# Nanobody substitutions against a ParB/Sulfiredoxin domain-containing protein

The target was a ParB/Sulfiredoxin domain-containing protein from Candidatus Shapirobacteria.

Target sequence: MTERMVKLDKNVIFPTGYPRKESSINVGRVTRLEDLSLWDIMVDDIDGLLFVFEGNHRVGRALELAEGQEIPLDVERVSFQRKAEILAFQDKMANNGIRNYPDFIQRMQQLRKEK

Starting nanobody (VHH) sequence: QVQLVESGGGSVQAGGSLRLSCAASGNTASIYVAGWFRQAPGKEREGVAALSYSRGTTYYADSVKGRFTVSLDNAKNTVYLQMNSLKPEDTALYYCAAITVLPGADRYYEFVIWYWGQGTQVTVSA

Computed backbone of the complex, before any changes:
């Protein structure tokens, strides 16, 4: 696993989980990128696309705050087996309306507005 | 809940072709990805090809790109591996695999379940 400076780009970085209400609210309290904890954000690199293994809500918030800026991420090349698992879960997420970070972010915003 | 049965293995001379079949039964509606792995004597099992059921996306090991094609026949619940331009290095026991994801899973690594067939032998002679 290698730390790299990665451009925040919603066409390159993809979530691998569903937004949760408490996490969505918690990251929403952070209003500046430099105040966001970027520790332990890990991504899997599949043919130049980055799938977030850990830190889904924080990456979503970073994209909301400062798309186009670079942040440090721990990047890992993954086995064929891991690629197949990510592909399967991405299909499940897409079937449930979360295809990409724009969808993930929209859901986070909705969850923050609920009672 | 898912059963997988491979067929189509056999012996062939280098340059030849074979088509492997993997018939799935049981709760096949829960399958999101299916694919092929292989294991040669004295080597670790390696991935060969995978296919997404809903999007049709395919992924191949570098060693088989351009020679092997994975495909799906939904009506028959069968995944195929068309193997062309076979080499002695392709000799292995070939396994079909399928991946399901349980309802309620929040992360891909918590509730991903693999099912495996028992394998079909492919032997390529020089």

All structures and effects on binding described here are a prediction model's estimates, and none was measured.

## 1. A50M

A50M lengthened a small side chain in the binder's CDR2 that lay against target F80. Its predicted effect on binding was neutral, and the starting design remained the running best.

The methionine kept the contact with F80 and reached along the target helix to K83, A84 and L87. There was apparently room for a longer side chain, but the extra contact may have been offset by the cost of holding a flexible methionine still.

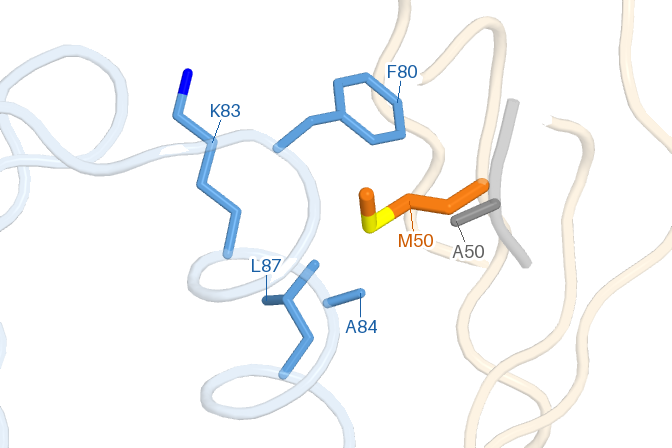
Binder substitution A50M, with the old side chain in gray, the new one in orange, and target F80, K83, A84 and L87 in blue. In every panel, a dashed line is a polar contact in that particular model; the text goes by what most predictions agree on, which may be fewer bonds.

## 2. Y108E/W114K

Y108E/W114K put charges in place of two CDR3 aromatics. Binder Y108 had touched target T16, F53, R82, I86 and F89, with hydrogen bonds to D44 and R82. Binder W114 had rested on target Q81, A84 and E85, hydrogen-bonding to E85. When the pair was introduced into the running best, predicted binding was greatly weakened, and the variant was dropped.

The nanobody could no longer be placed reliably on the target, so no new contacts could be assigned. Losing aromatic surface and its hydrogen bonds was a plausible cause, although this variant could not show which substitution mattered more.

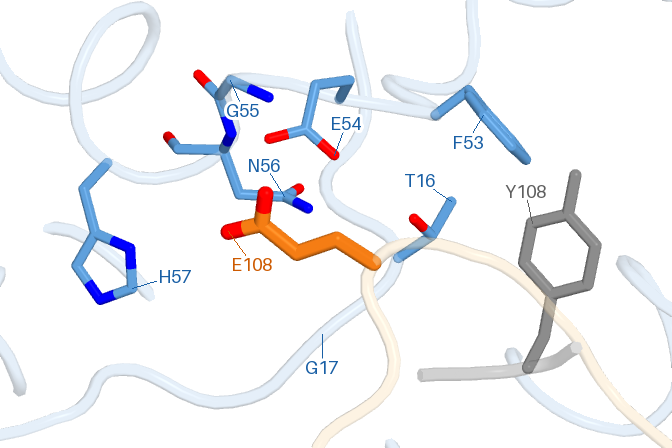
Y108E, with the variant overlaid on the earlier design's pose, near target T16, G17 and F53 through H57.

## 3. P103A

P103A replaced a CDR3 proline that only grazed target K92. The effect on modelled binding was neutral, and the substitution was not kept.

The alanine made the same marginal contact. Proline restricts the backbone, but the loop did not appear to depend on that restraint.

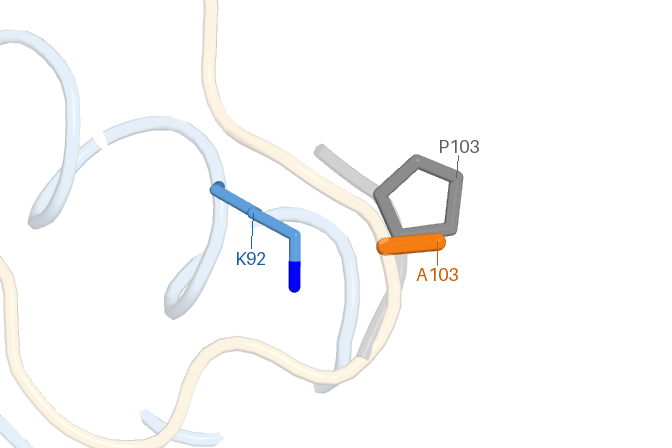
P103A beside target K92.

## 4. S54A/Y109H

S54A/Y109H changed a CDR2 serine that hydrogen-bonded to target D91 and a CDR3 tyrosine that leaned on target F53. The prediction was neutral for binding, so the running best stood.

Binder A54 touched target D91 and hydrogen-bonded to it through the backbone, while binder H109 still met target F53. Each replacement preserved its partner, which probably explained why so little changed.

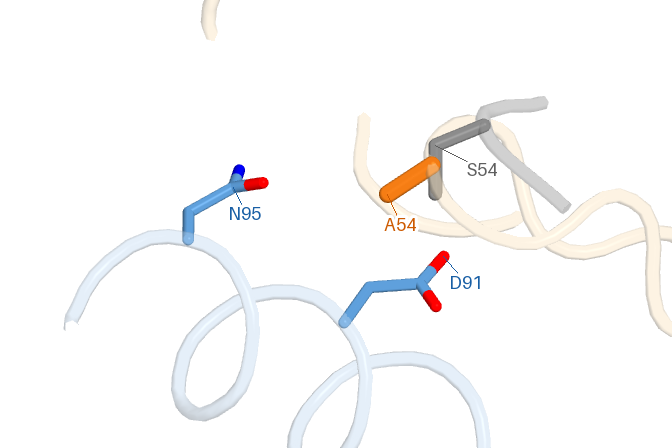
S54A with target D91 and N95.

## 5. A50D/V101I

A50D/V101I altered the CDR2 alanine next to target F80 and a CDR3 valine that sat against target A88, F89 and K92. With both in the running best, predicted binding was essentially unchanged, and the pair was not carried forward.

Binder D50 and I101 had the same partners as their predecessors. A carboxylate is usually a poor neighbour for a phenyl ring, so either the site was forgiving or the two substitutions had opposing effects.

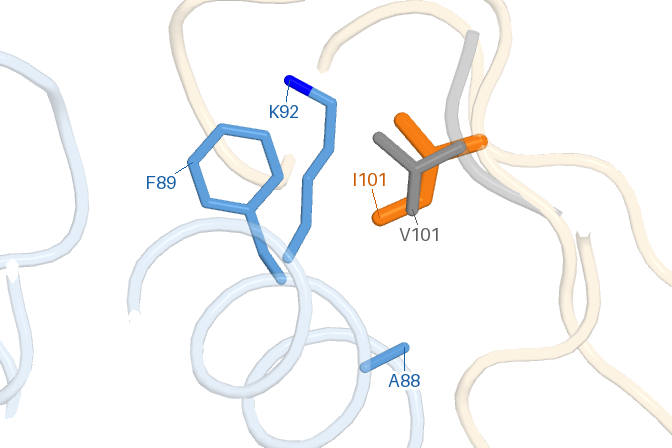
V101I against target A88, F89 and K92.

## 6. R55G/I99V

R55G/I99V removed a CDR2 arginine side chain that brushed target Q90 and D91, and shortened a CDR3 isoleucine that contacted target A84, E85 and A88. The computed effect on binding was neutral, and neither substitution was retained.

Binder G55 stayed faintly in touch with target D91, and binder V99 reached only target A88. The lost contacts seemed to have contributed little in this design.

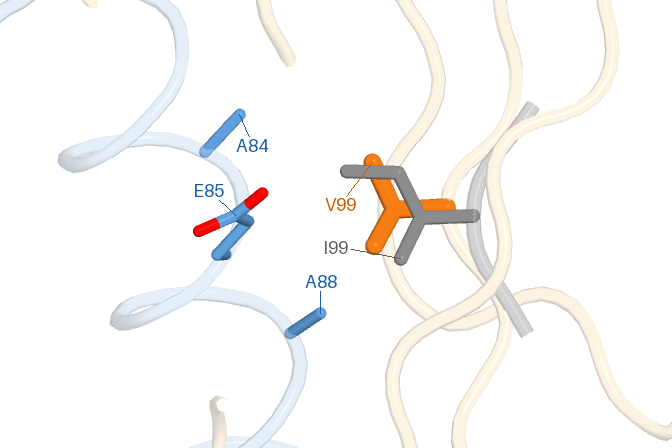
I99V with target A84, E85 and A88.

## 7. V101I/P103H

V101I/P103H changed the CDR3 valine lying on target A88, F89 and K92, along with the proline at the edge of K92. The predicted effect was favorable for binding, and this variant became the running best.

Binder I101 kept the valine's partners, and H103 made no lasting target contact. In CDR2, S54 gained a hydrogen bond to target N95, R55 reached target A94, and S52 exchanged its hydrogen bond to target D91 for simple contact. Binder Y108 lost its hold on target D44 and F53.

The local contacts did not explain the gain. Isoleucine may have filled its site better, or histidine may have let the loop settle differently. V101I had been neutral alongside A50D, so neither substitution could be credited alone.

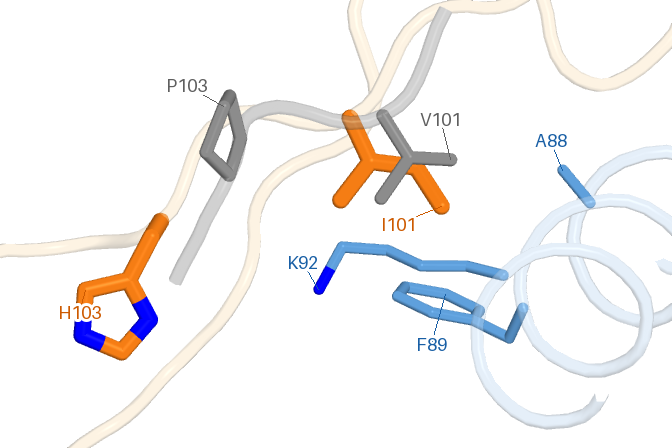
V101I and P103H with target A88, F89 and K92.

## 8. Y59D/I101W

Y59D/I101W replaced a CDR2 tyrosine that lay against target F80 and K83 and hydrogen-bonded to K83. It also enlarged the isoleucine on target A88, F89 and K92. When these substitutions entered the running best, modelled binding was much weaker, and they were discarded.

Binder D59 formed a salt bridge with target K83 but no longer covered F80. Binder W101 kept the same neighbours, yet the nanobody shifted on the target. Among other changes, binder Y32 lost target D91 and binder V33 lost target L87, while binder R55 gained a salt bridge to D91. The missing ring at 59, crowding at 101, or both could have been responsible, and the new salt bridges evidently did not compensate.

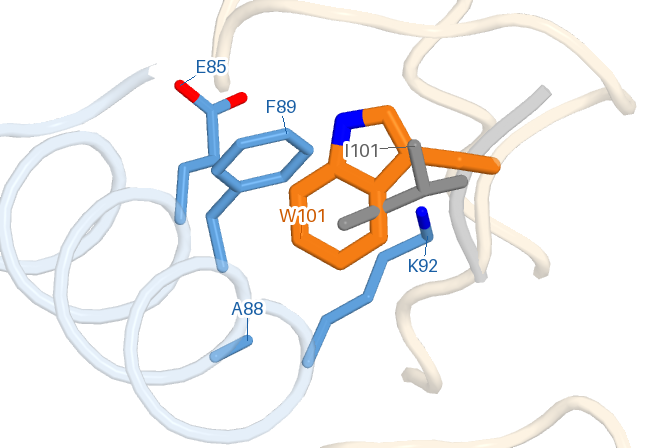
I101W among target E85, A88, F89 and K92.

## 9. S52R/S54R

S52R/S54R replaced two CDR2 serines. S52 had touched target D91, while S54 had hydrogen-bonded to target D91 and N95, also engaging D91 through its backbone. The effect on predicted binding was favorable, and both arginines joined the running best.

Binder R52 lay along target L87 and formed a salt bridge with D91, and binder R54 rested against that aspartate too. Binder R55 gained its own salt bridge to D91, giving up a backbone hydrogen bond there and its contact with target A94. Framework F37 also reached target Q81.

Arginine plausibly suited this patch because its aliphatic stem can cover a leucine while its charged tip pairs with a nearby carboxylate. The separate contributions of the two substitutions were not resolved.

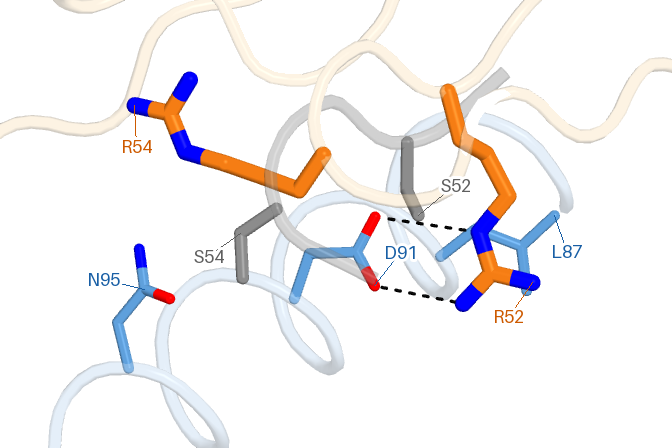
S52R and S54R with target L87, D91 and N95.

## 10. Y32E/R52S

Y32E/R52S changed a CDR1 tyrosine that contacted target A88, D91 and K92, and reverted the arginine that spanned target L87 and D91. The prediction was unfavorable for binding, so the running best kept Y32 and R52.

Binder E32 still touched target A88 and K92 but brought a negative charge close to D91. Binder S52 met target L87 without a salt bridge, and binder R55 lost its bridge to D91 as well. Both substitutions probably worsened the charge match around that aspartate, in unknown proportions.

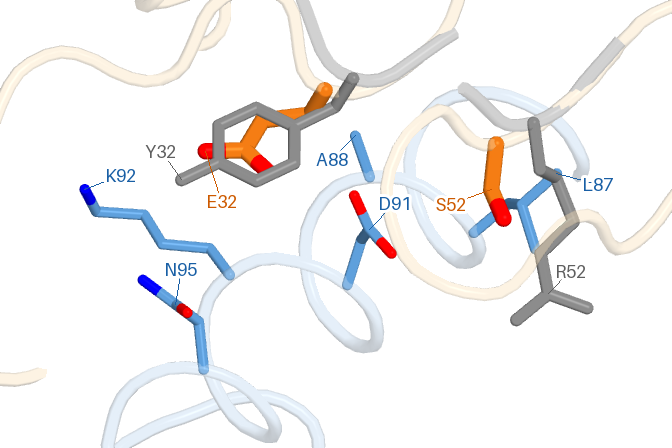
Y32E and R52S with target L87, A88, D91, K92 and N95.

## 11. Y109M

Y109M replaced a CDR3 tyrosine that by this stage had no consistent contact with the target. When it was introduced into the running best, expected binding was left essentially unchanged, and it was not adopted.

The methionine found no stable partner either, suggesting that this position lay outside the working interface.

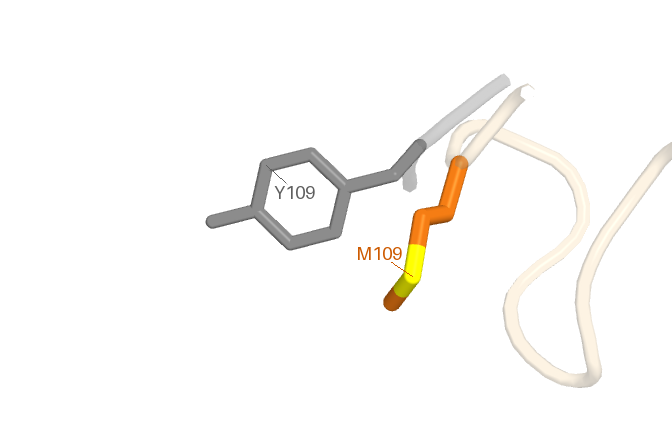
Y109M, with no target residue near enough to be drawn.

## 12. Y108P

Y108P replaced a CDR3 tyrosine that now rested on target R20. Its effect on computed binding was neutral, and the running best was unchanged.

The proline met target T16, I86 and F89, and contacts changed along the loop. Binder R107 gained a salt bridge to target E54, and binder Y109 reached target F53 and R82. In exchange, binder E110 lost its salt bridge to target K92 and binder V112 left target F89. The loop seemed to have traded one arrangement for another of similar worth.

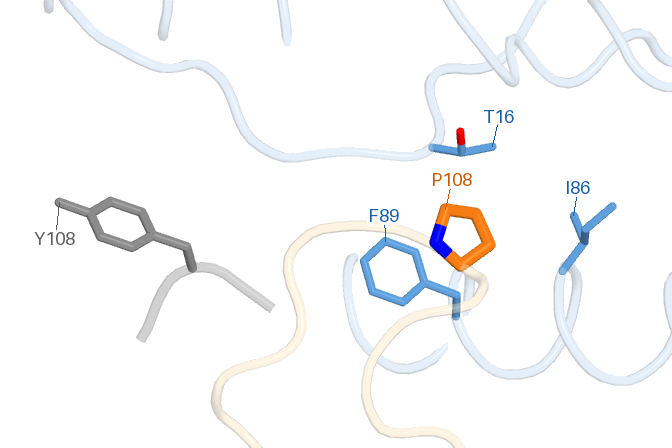
Y108P, with the old binder overlaid on the new pose, beside target T16, I86 and F89.

## 13. Y59F

Y59F removed the hydroxyl from a CDR2 tyrosine that contacted target F80, K83 and L87 and hydrogen-bonded to the backbone of F80 and A84. The modelled effect was favorable for binding, and the variant became the running best.

Binder F59 lay against target F80, K83, A84 and L87, and binder R55 added close contact with target D91. Backbone groups in a helix are mostly hydrogen-bonded already, so the hydroxyl may have gained less from them than it cost to bury. A preference for a nonpolar ring here also fitted the large predicted loss with Y59D/I101W.

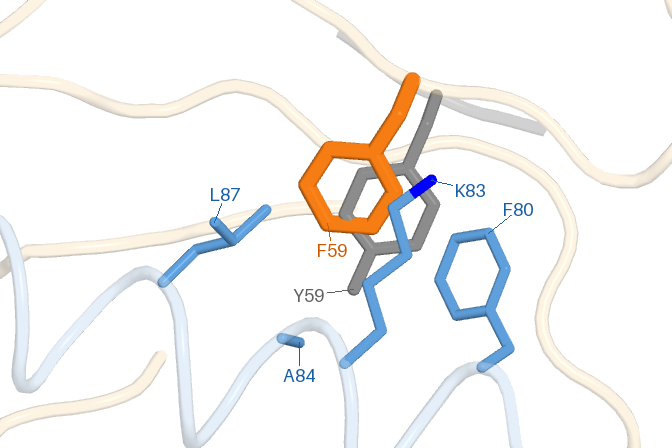
Y59F against target F80, K83, A84 and L87.

## 14. R107V

R107V replaced a CDR3 arginine that had no persistent target partner. Placed in the running best, it left predicted binding about the same and was not kept.

The valine likewise made no lasting contact, so neither charge nor length appeared important at this position.

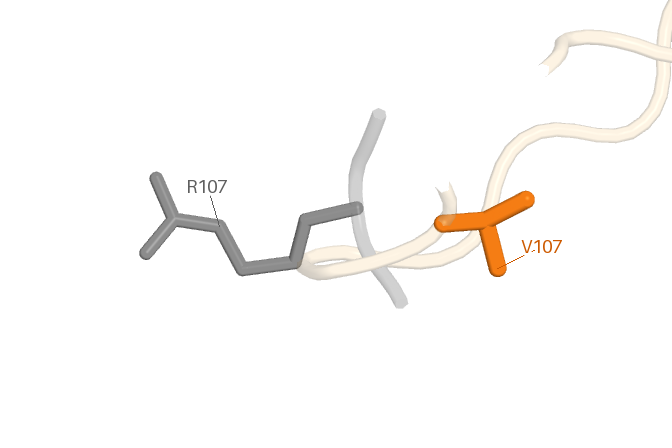
R107V, with no target residue within drawing distance.

## 15. W114D

W114D replaced the CDR3 tryptophan that lay on target Q81 and E85 and hydrogen-bonded to E85. The effect on predicted binding was detrimental, and the tryptophan stayed.

Binder D114 held no steady contact with the target. Binder Y108 moved from target R20 to T16 and D44, binder R107 approached the like-charged R20, and binder E110 lost its salt bridge to target K92. Aspartate could supply neither the indole's broad surface nor its hydrogen-bond donor. Since the variant containing W114K had also fared poorly, loss of the ring was a simpler explanation than negative charge alone.

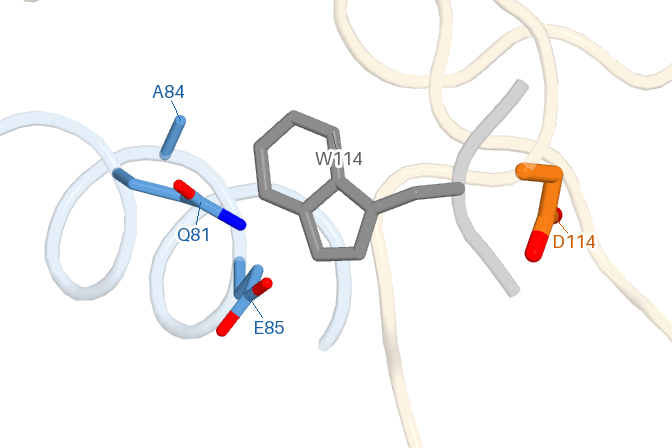
W114D with target Q81, A84 and E85.

## 16. Y109M

Y109M was tried again, now in the design carrying F59, where binder Y109 still lacked a regular target contact. It was predicted to be neutral for binding and was not carried forward.

The methionine again formed no stable contact, supporting the view that this side chain contributed little.

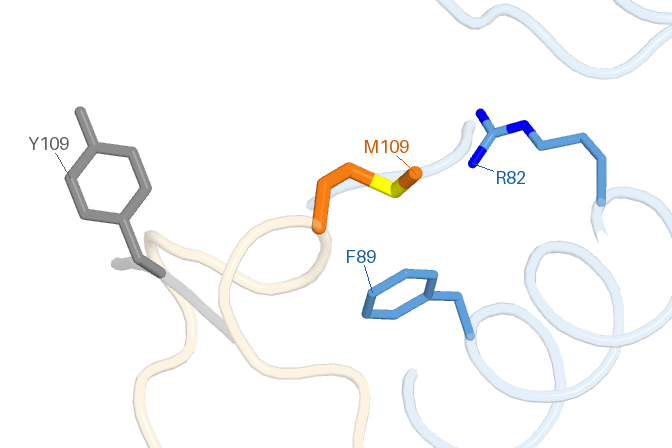
Y109M, with the old binder overlaid on the new pose, near target R82 and F89.

## 17. R55K/Y108L

R55K/Y108L changed the CDR2 arginine at 55, which touched target D91 and formed a salt bridge with it, and the CDR3 tyrosine on target R20. When both were introduced, modelled binding was essentially unchanged, and the running best was retained.

Binder K55 only skimmed target D91, while binder L108 settled on target E85, I86 and F89. Binder D106 gained a backbone-to-backbone hydrogen bond with target Y18, but binder E110 and V112 lost target K92 and F89, respectively. Gains and losses may have cancelled, or the salt bridge from binder R55 may have been dispensable with R52 present.

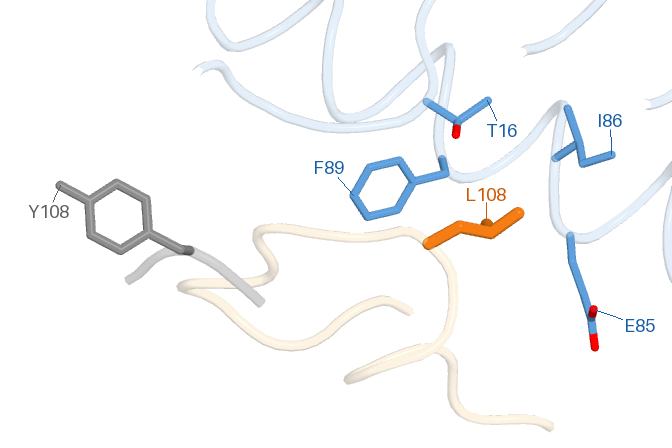
Y108L, with the old binder overlaid on the new pose, beside target T16, E85, I86 and F89.

## The best design and what the predictions favored

The best design was variant 13, which carried S52R/S54R/Y59F/V101I/P103H and was predicted to bind far better than the starting nanobody.

Final sequence: QVQLVESGGGSVQAGGSLRLSCAASGNTASIYVAGWFRQAPGKEREGVAALRYRRGTTFYADSVKGRFTVSLDNAKNTVYLQMNSLKPEDTALYYCAAITILHGADRYYEFVIWYWGQGTQVTVSA

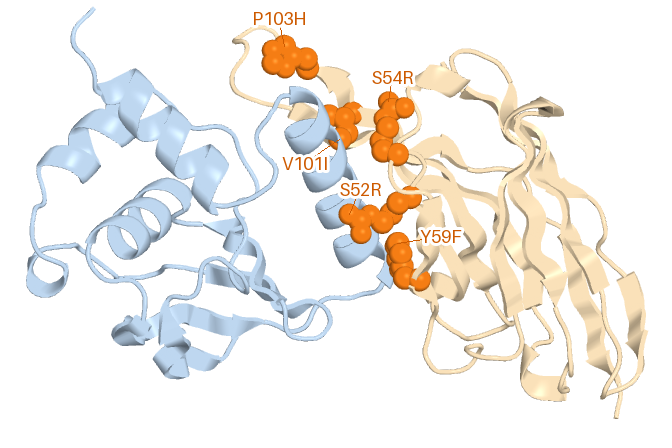
The whole final complex, with the target in pale blue, the binder in pale orange, and side chains that differ from the start as orange spheres.

The predictions favored a binder that covered the target's helical face from F80 to K92 with nonpolar side chains and complemented its charges. Single substitutions gave the clearest evidence for two binder aromatics: phenylalanine at 59, over target F80, K83, A84 and L87, and tryptophan at 114, on target Q81 and E85.

Around target D91, the predictions favored positive charge, supplied by binder R52 and R54, introduced together beside the existing R55. Binder Y32 and a medium-sized aliphatic residue at 101 covered target A88 and K92, although these positions were only changed in pairs. Binder F37, V33, I99, E110 and V112 added further contacts. Binder positions 50, 107 and 109 tolerated the replacements tried, and 108 accepted proline or leucine.

The predictions argued against replacing the binder's aromatics at 32, 59 or 114 with charged residues, and against bringing an acid close to target D91. Tryptophan at binder 101 and glutamate at 108 remained suspect, each having appeared only in a pair with much weaker predicted binding. An added contact or salt bridge did not by itself signal improvement, particularly when it came at the expense of aromatic packing.